# A nanobody against barstar, replacement by replacement

The target is barstar from Pseudonocardiaceae, a member of the family that inhibits the ribonuclease barnase. The site combines a helix near its N-terminus, a strand near its C-terminus and a neighbouring helix.

Target sequence: MPADDQVDAVVDEVKARGAFPHVLDGSQVRDKVGALEAISAALSFPDYFGGNLDALYDCLRDLSWLQAGEHVLIWVGAEGLRAADPKAFSAIEGTLRDACEAANVARPLSVVFTD

Starting binder, a 122-residue nanobody: EVQLVESGGGVVQPGGSLRLSCAASGFTISDVAMYWYRQAAGIERELIASIKSDGSIKYVDSVKGRFTISRDNSENTMYLQMNSLRAEDTGLYYCARLDTSSGRIIYIRIYWGQGTLVTVSS

The two are predicted to dock like this:
């Protein structure tokens, strides 16, 4: 299934359940710094974002600058980072998982990895 | 548990018609995009048609004008009306849905049905 069709399908399902989709274009993401910048842009992190994994975790658990409700980060082409910098991918994936599993009643977070 | 069951396949002459059904359980088909794929011998599965939750439809060029995808939300069932069938339409037809239902971290996977065989022969 082509990546554009996967993204369209996920966005459709997210909107259908009343959640808010946030698309991250991973096509040019090759290292930790690029990934942190792309996540920050996709989720509209405030200017105080520190650009490290601890800051990422704190922002992902907060999301108070976004509307109330479920937010879904859709990471397109995440394989690019995994292949280029597997240590960075593992660290970021772990941070995303930890933040998603933390309780956030007002703004639950989900992450979908597409091609 | 998500289940997809295809039916309606059979043997038909060139120029004939068949209507395939995809009965879904474990989810509501109107909430998600649904897909038809086919697989001919010696070829990888290919996407042929899709219907999104908002009702928008896409076809690959090889089936445009001959195939019509639709759904009946009250029966939780998707259909593929196949007209003007050709020998090259012979294959195993699958309905599919993306797996977006488990956990907060999702790696895209596809739920498949068992497939229904369509044979177009003279």
């Amino acid at each position: 299934m082509p990546a554009d069709d996967q993204v369209d399908a996920v966005v459709d399902e997210v909107k259908a359940r009343g959640a808010f989709p946030h698309v991250l274009d991973g096509s040019q993401v090759r290292d930790k710094v690029g990934a942190l910048e792309a996540i920050s842009a996709a989720l509209s992190f405030p200017d105080y974002f520190g650009g490290n994994l601890d800051a990422l975790y704190d922002c992902l658990r907060d999301l108070s600058w976004l509307q109330a409700g479920e937010h879904v980060l859709i990471w397109v082409g995440a394989e690019g980072l995994r292949a280029a910098d597997p240590k960075a991918f593992s660290a970021i994936e772990g941070t995303l998982r930890d933040a998603c599993e933390a309780a956030n009643v007002a703004r639950p977070l989900s992450v979908v990895f597409t091609d | 548990e998500v289940q997809l069951v295809e039916s309606g396949g059979g043997v038909v002459q060139p120029g004939g018609s068949l209507r395939l059904s995809c009965a879904a359980s474990g989810f509501t088909i109107s909430d998600v995009a649904m897909y038809w794929y086919r697989q001919a011998a010696g070829i990888e599965r290919e996407l042929i048609a899709s219907i999104k939750s908002d009702g928008s439809i896409k076809y690959v060029d090889s089936v445009k004008g001959r195939f019509t995808i639709s759904r009946d939300n009250s029966e939780n069932t998707m259909y593929l009306q196949m007209n003007s069938l050709r020998a090259e339409d012979t294959g195993l037809y699958y309905c599919a849905r993306l797996d977006t239902s488990s956990g907060r971290i999702i790696y895209i996977r596809i739920y498949w049905g068992q497939g229904t065989l369509v044979t177009v022969s003279s």

Every structure and binding outcome here comes from computation, and nothing has been measured. Numbering runs sequentially along each chain, without an antibody scheme. Each step alters the binder and is judged against the best design so far.

## Ile108→Leu

Is the Ile108→Leu variant predicted to be the better binder? No, it is predicted to be comparable, so the starting design stays. Both isomers sit against target Gln6 and Thr114 and keep this CDR3 position's backbone hydrogen bond to target Phe113. Leucine trades target Val112 for Val10, apparently an even exchange of hydrophobic partners.

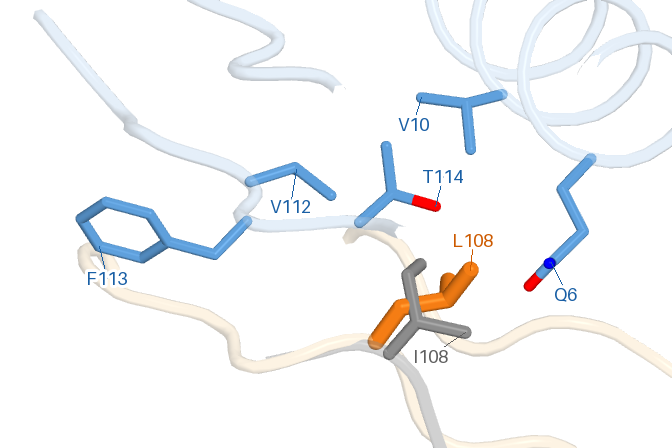
Ile108→Leu, with the old side chain gray, the new one orange and target residues, including Gln6, Val10 and Val112, blue. Here and below, any dashes link polar atoms that lie close in one sampled model; the description keeps to bonds found in a majority of the models.

## Lys52→Leu + Ile57→Lys

What would you expect from Lys52→Leu + Ile57→Lys in CDR2? Expect much stronger binding, and both replacements are carried forward. Leu52 retains contact with target Asp12 and adds Ala16, a suitable nonpolar partner. Binder Ser53 moves its hydrogen bonds from target Asp12 to Glu13. Position 57 has no lasting contact before or after, making Leu52 the likelier contributor, though neither is tested alone.

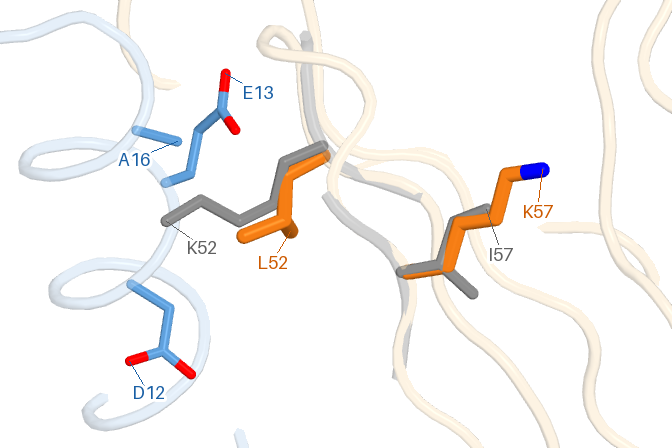
Lys52→Leu + Ile57→Lys with target Asp12, Glu13 and Ala16, the old binder overlaid on the new pose.

## Ile108→Leu, on the new background

Does Ile108→Leu now make a better or a worse binder? A better one, by prediction, and Leu108 is kept. Both isomers now touch target Gln6, Val10, Val112 and Thr114, so the contacts do not explain the gain. Leucine's shape may suit the adjusted interface.

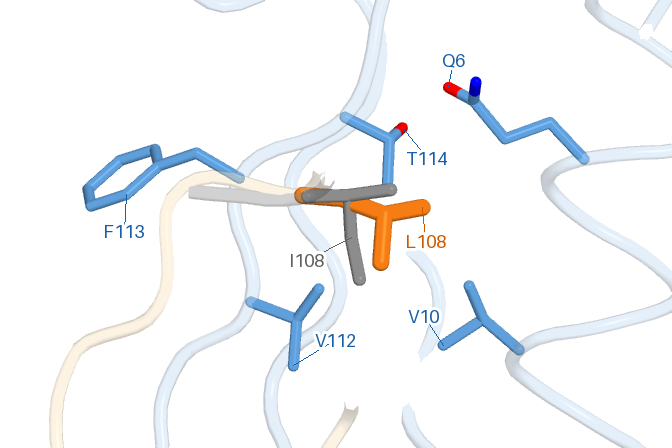
Ile108→Leu among target Gln6, Val10, Val112 and Thr114.

## Val32→Tyr + Tyr107→Arg

Is the effect of Val32→Tyr + Tyr107→Arg on affinity positive, negative or null? Negative, as modelled. In CDR3, Arg107 still rests against target Phe113, but loses tyrosine's hydrogen bond to target Glu93 and approaches the like charge of target Arg82. Position 32 in CDR1 only grazes target Glu13 either way, so suspicion falls mainly on the arginine.

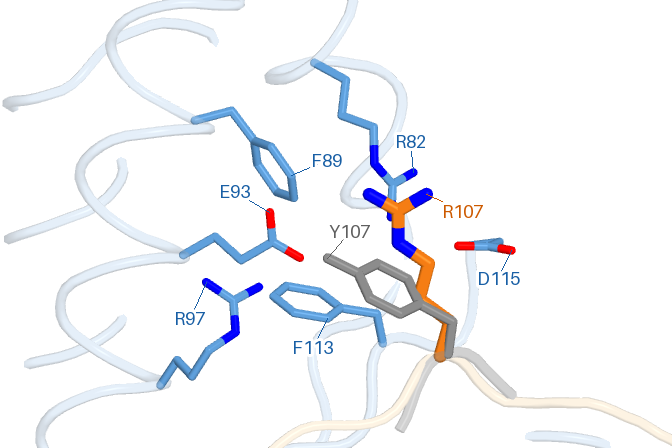
Tyr107→Arg near target Arg82, Glu93 and Phe113.

## Ala33→Asn + Arg104→Leu

How would you characterise the effect of Ala33→Asn + Arg104→Leu? Very unfavourable: predicted binding suffers greatly. In CDR3, leucine keeps the backbone bond to target Val111 but cannot reproduce arginine's salt bridge to target Glu70 or its hydrogen bond to target Ser110. In CDR1, Asn33 has less contact with target Glu13 than alanine does, and the pose shifts. Either replacement could be responsible.

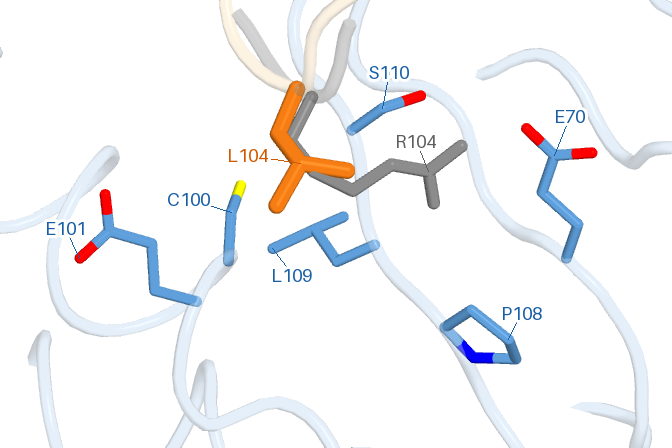
Arg104→Leu near target Glu70, Cys100 and Ser110.

## Ala33→Arg + Asp54→Met

Is Ala33→Arg + Asp54→Met predicted to improve the binder? No, it is predicted to be far worse. Binder Ala33 and Asp54, the latter in CDR2, lie against target Glu13 and Ala16 respectively. The variant cannot be placed reliably, so crowding of the helix by longer side chains is only a guess.

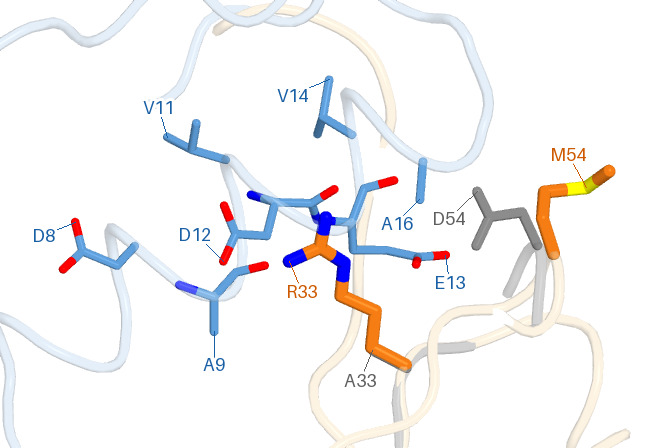
Ala33→Arg + Asp54→Met overlaid on the earlier pose, beside target Asp12, Glu13 and Ala16.

## Ser53→Asn + Thr100→Val

What should happen with Ser53→Asn + Thr100→Val? Expect weaker binding, most likely. Asn53 loses serine's hydrogen bonds to target Glu13 and merely brushes target Ala16. In CDR3, Val100 preserves threonine's shape and contact with target Val10, but lacks the hydroxyl that bonds to target Arg17. Both polar losses may matter.

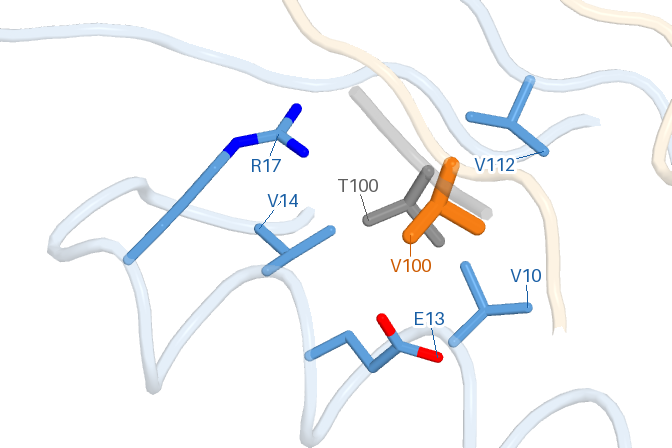
Thr100→Val beside target Val10, Glu13 and Arg17.

## Ser53→Asp + Gly103→Asp

Would Ser53→Asp + Gly103→Asp give a better or a worse binder? A far worse one is predicted, with no dependable pose. Asp53 would put negative charge beside target Glu13, which suggests repulsion. Gly103 in CDR3 hardly meets target Ser110, but its flexibility could matter to the loop.

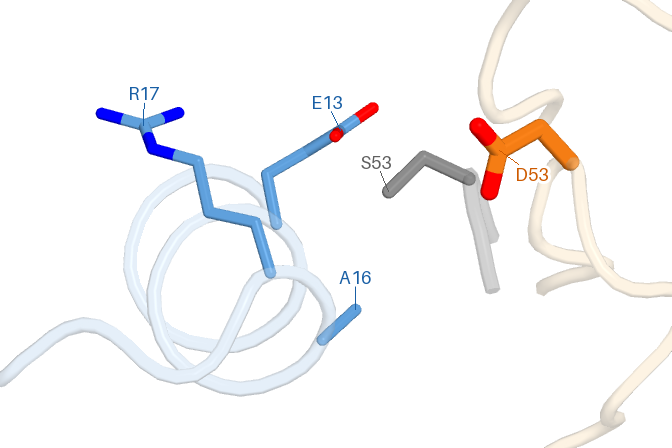
Ser53→Asp with target Glu13, Ala16 and Arg17.

## Val32→Lys + Leu108→Arg

Do Val32→Lys + Leu108→Arg raise affinity, lower it or leave it alone? The computed effect is strongly negative, and the binder's placement becomes uncertain. Binder Val32 is peripheral, whereas Leu108 nestles against target Val10 and Val112, probably a poor setting for a charge.

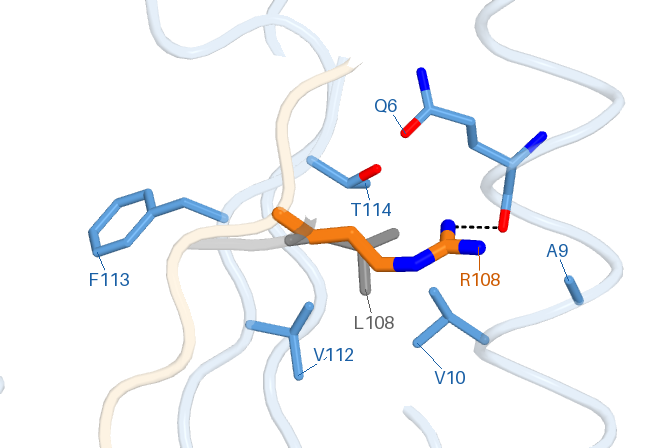
Leu108→Arg with target Gln6, Val10 and Val112.

## Leu52→Lys + Thr100→Ala

How does binding respond to Leu52→Lys + Thr100→Ala? Very unfavourably, in the prediction, and no convincing complex emerges. The pair removes the leucine that reaches target Ala16 and the threonine that links target Val10 and Arg17. This step cannot separate their effects.

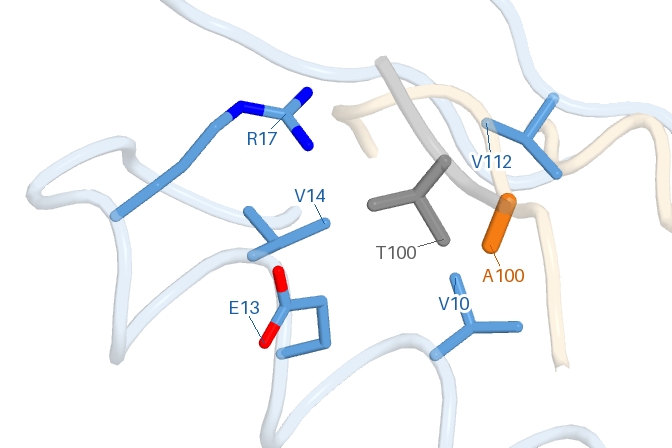
Thr100→Ala overlaid on the earlier pose, near target Val10, Glu13 and Arg17.

## Thr100→Ala

Is Thr100→Ala alone predicted to bind better? No, far worse, even with Leu52 in place. Ala100 holds no stable contact, losing both target Val10 and Arg17. Binder Ala33, Ser53 and Asp54 also lose contacts with the helix, suggesting that threonine helps seat the other loops.

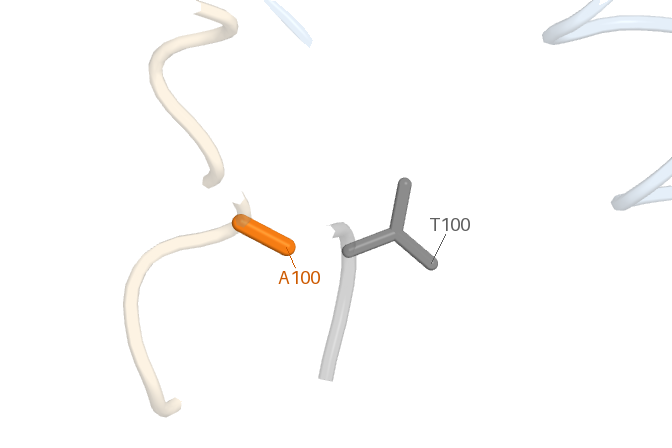
Thr100→Ala, with the old binder overlaid on the new pose and no target residue near enough to draw.

## Ser53→Lys

What would you expect of Ser53→Lys? Expect weaker binding, probably. Although target Glu13 offers an opposite charge, lysine finds no steady partner, and serine's hydrogen bonds vanish. Binder Tyr35 and Thr100 bond to that glutamate instead, apparently without making up the loss.

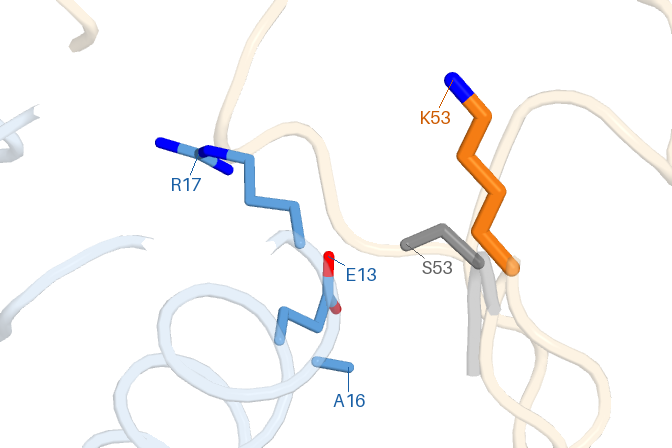
Ser53→Lys with target Glu13, Ala16 and Arg17.

## Asp54→Leu + Arg104→Ser

Do Asp54→Leu + Arg104→Ser turn this into a better or a worse binder? A much worse one, as computed. Ser104 keeps the backbone bond to target Val111 but loses target Glu70, Cys100 and Ser110, plausibly for lack of reach and charge. Leu54, though hydrophobic, only skims target Ala16 and may share the blame.

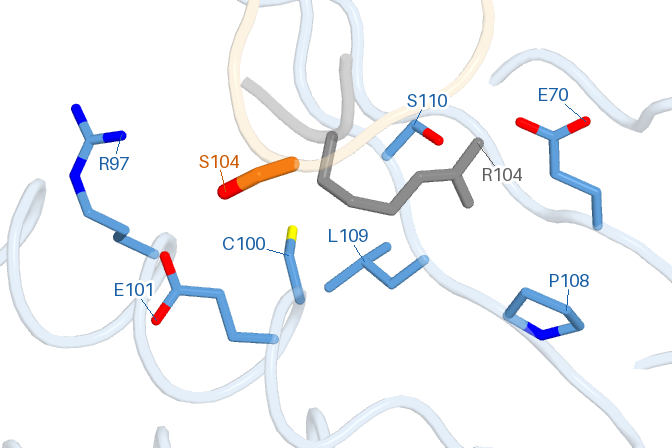
Arg104→Ser near target Glu70, Cys100 and Ser110.

## Ser53→His

Is the effect of Ser53→His positive, negative or null? Strongly negative for predicted affinity. The ring lies against target Ala16 and Arg17 but gives up the hydrogen bonds to target Glu13. Together with the asparagine, aspartate and lysine variants, this suggests that a small hydroxyl side chain fits best here.

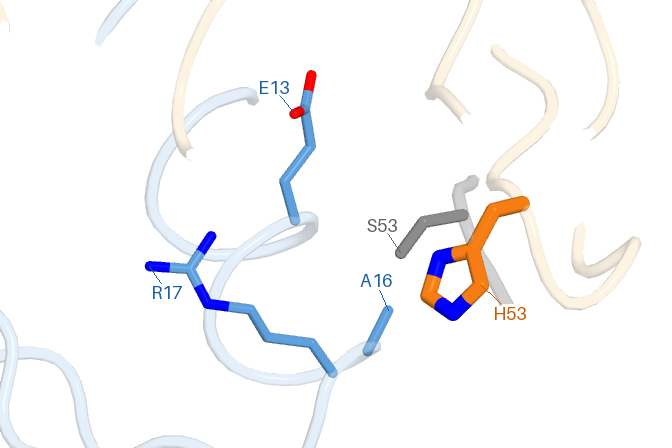
Ser53→His beside target Glu13, Ala16 and Arg17.

## Val32→Arg + Leu108→Val

How would you describe the effect of Val32→Arg + Leu108→Val? Unfavourable: modelled binding falls sharply. The shorter Val108 keeps most of leucine's partners but no longer reaches target Gln6, and Arg32 finds no lasting partner. Binder Ala33, Tyr37 and Leu52 lose contacts too, an effect neither replacement can be assigned alone.

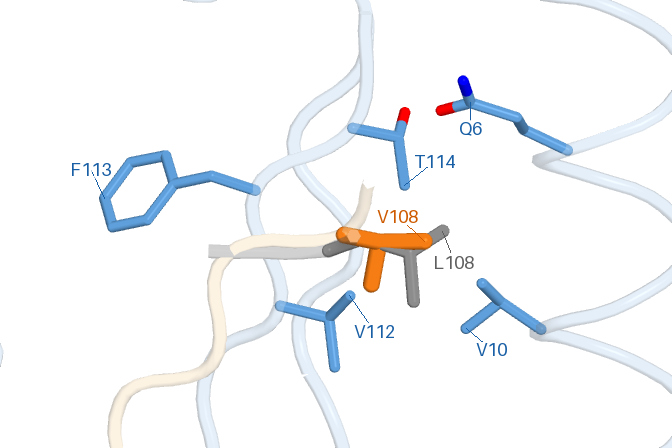
Leu108→Val among target Gln6, Val10, Val112 and Thr114.

## Ala33→Tyr

Is the Ala33→Tyr variant predicted to be the better binder? No, it is predicted to be far worse. Tyrosine spreads across target Asp12, Glu13 and Ala16 and hydrogen-bonds to the helix backbone. However, binder Ser53 loses its bonds to target Glu13, and binder Leu52 loses target Asp12. The ring seems to displace interactions worth more than its own.

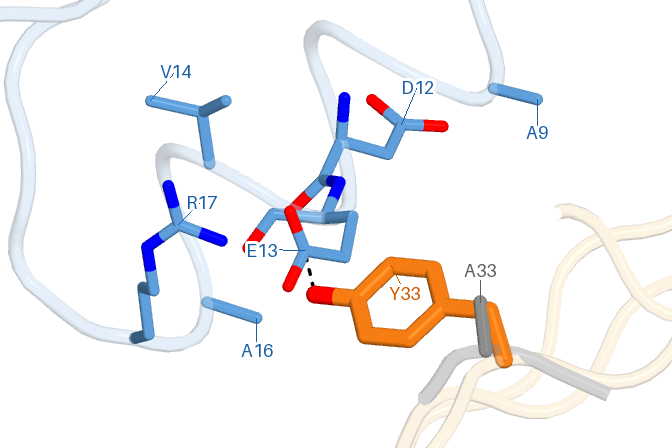
Ala33→Tyr against target Asp12, Glu13 and Ala16.

## Ile106→Pro

What would Ile106→Pro in CDR3 do? Expect much weaker binding. The backbone of Ile106 pairs with target Val111 and Phe113. Proline has no amide hydrogen to donate, and the Val111 bond disappears. Binder Arg104 also loses its side-chain contacts, consistent with a distorted strand.

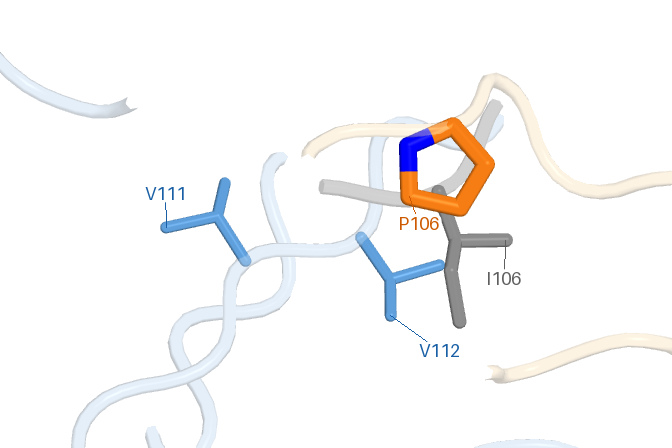
Ile106→Pro beside target Val111 and Val112.

## Thr100→Arg + Leu108→Ile

Is the binder better or worse after Thr100→Arg + Leu108→Ile? Far worse by prediction, with no trustworthy pose. Arginine would bring bulk and like charge to where threonine bonds with target Arg17. Isoleucine also undoes an earlier gain, so both probably contribute.

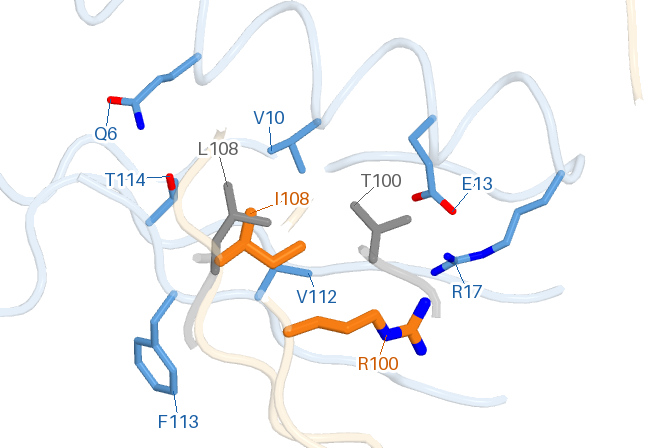
Thr100→Arg + Leu108→Ile with target Val10, Arg17 and Val112.

## The resulting design and what the target asks for

The best design overall comes from the third step and carries Lys52→Leu + Ile57→Lys + Ile108→Leu. It is predicted to bind far better than the start, with moderate confidence in the modelled interface.

Final sequence: EVQLVESGGGVVQPGGSLRLSCAASGFTISDVAMYWYRQAAGIERELIASILSDGSKKYVDSVKGRFTISRDNSENTMYLQMNSLRAEDTGLYYCARLDTSSGRIIYLRIYWGQGTLVTVSS

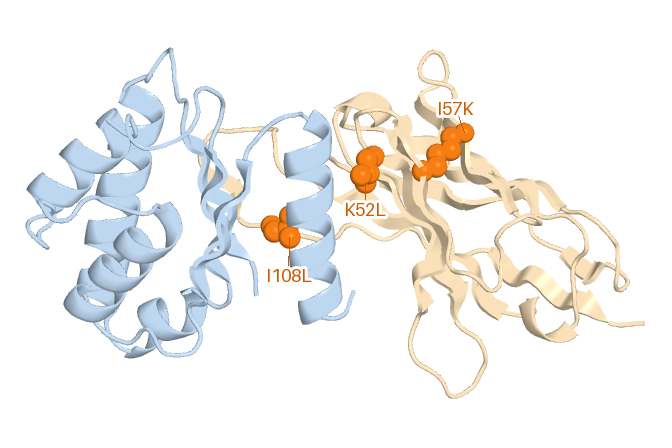
The whole final complex, with the target pale blue, the binder pale orange and binder Leu52, Lys57 and Leu108 as orange spheres.

Along the target's strand, the predictions favour a CDR3 whose backbone at positions 104, 106 and 108 pairs with target Val111 and Phe113. Leucine is preferred at 108, and hydrophobic Ile105 lies against target Leu96 and Phe113. Paired replacements also suggest keeping a long positive side chain at 104 for target Glu70, and tyrosine at 107 for target Glu93.

Along the target's N-terminal helix, they favour small, closely fitted binder residues: alanine at 33, serine at 53 to bond with target Glu13, and threonine at 100 to meet target Val10 and Arg17. Nonpolar Leu52 appears to suit target Ala16, although its gain is seen only together with Lys57.

The predictions discourage bulk at binder positions 33 and 53, loss of the threonine at 100 and proline at 106. Less certainly, they disfavour positive charge at 107 or 108. New contacts appear to be of little use when they displace the hydrogen bonds to target Glu13 and Arg17.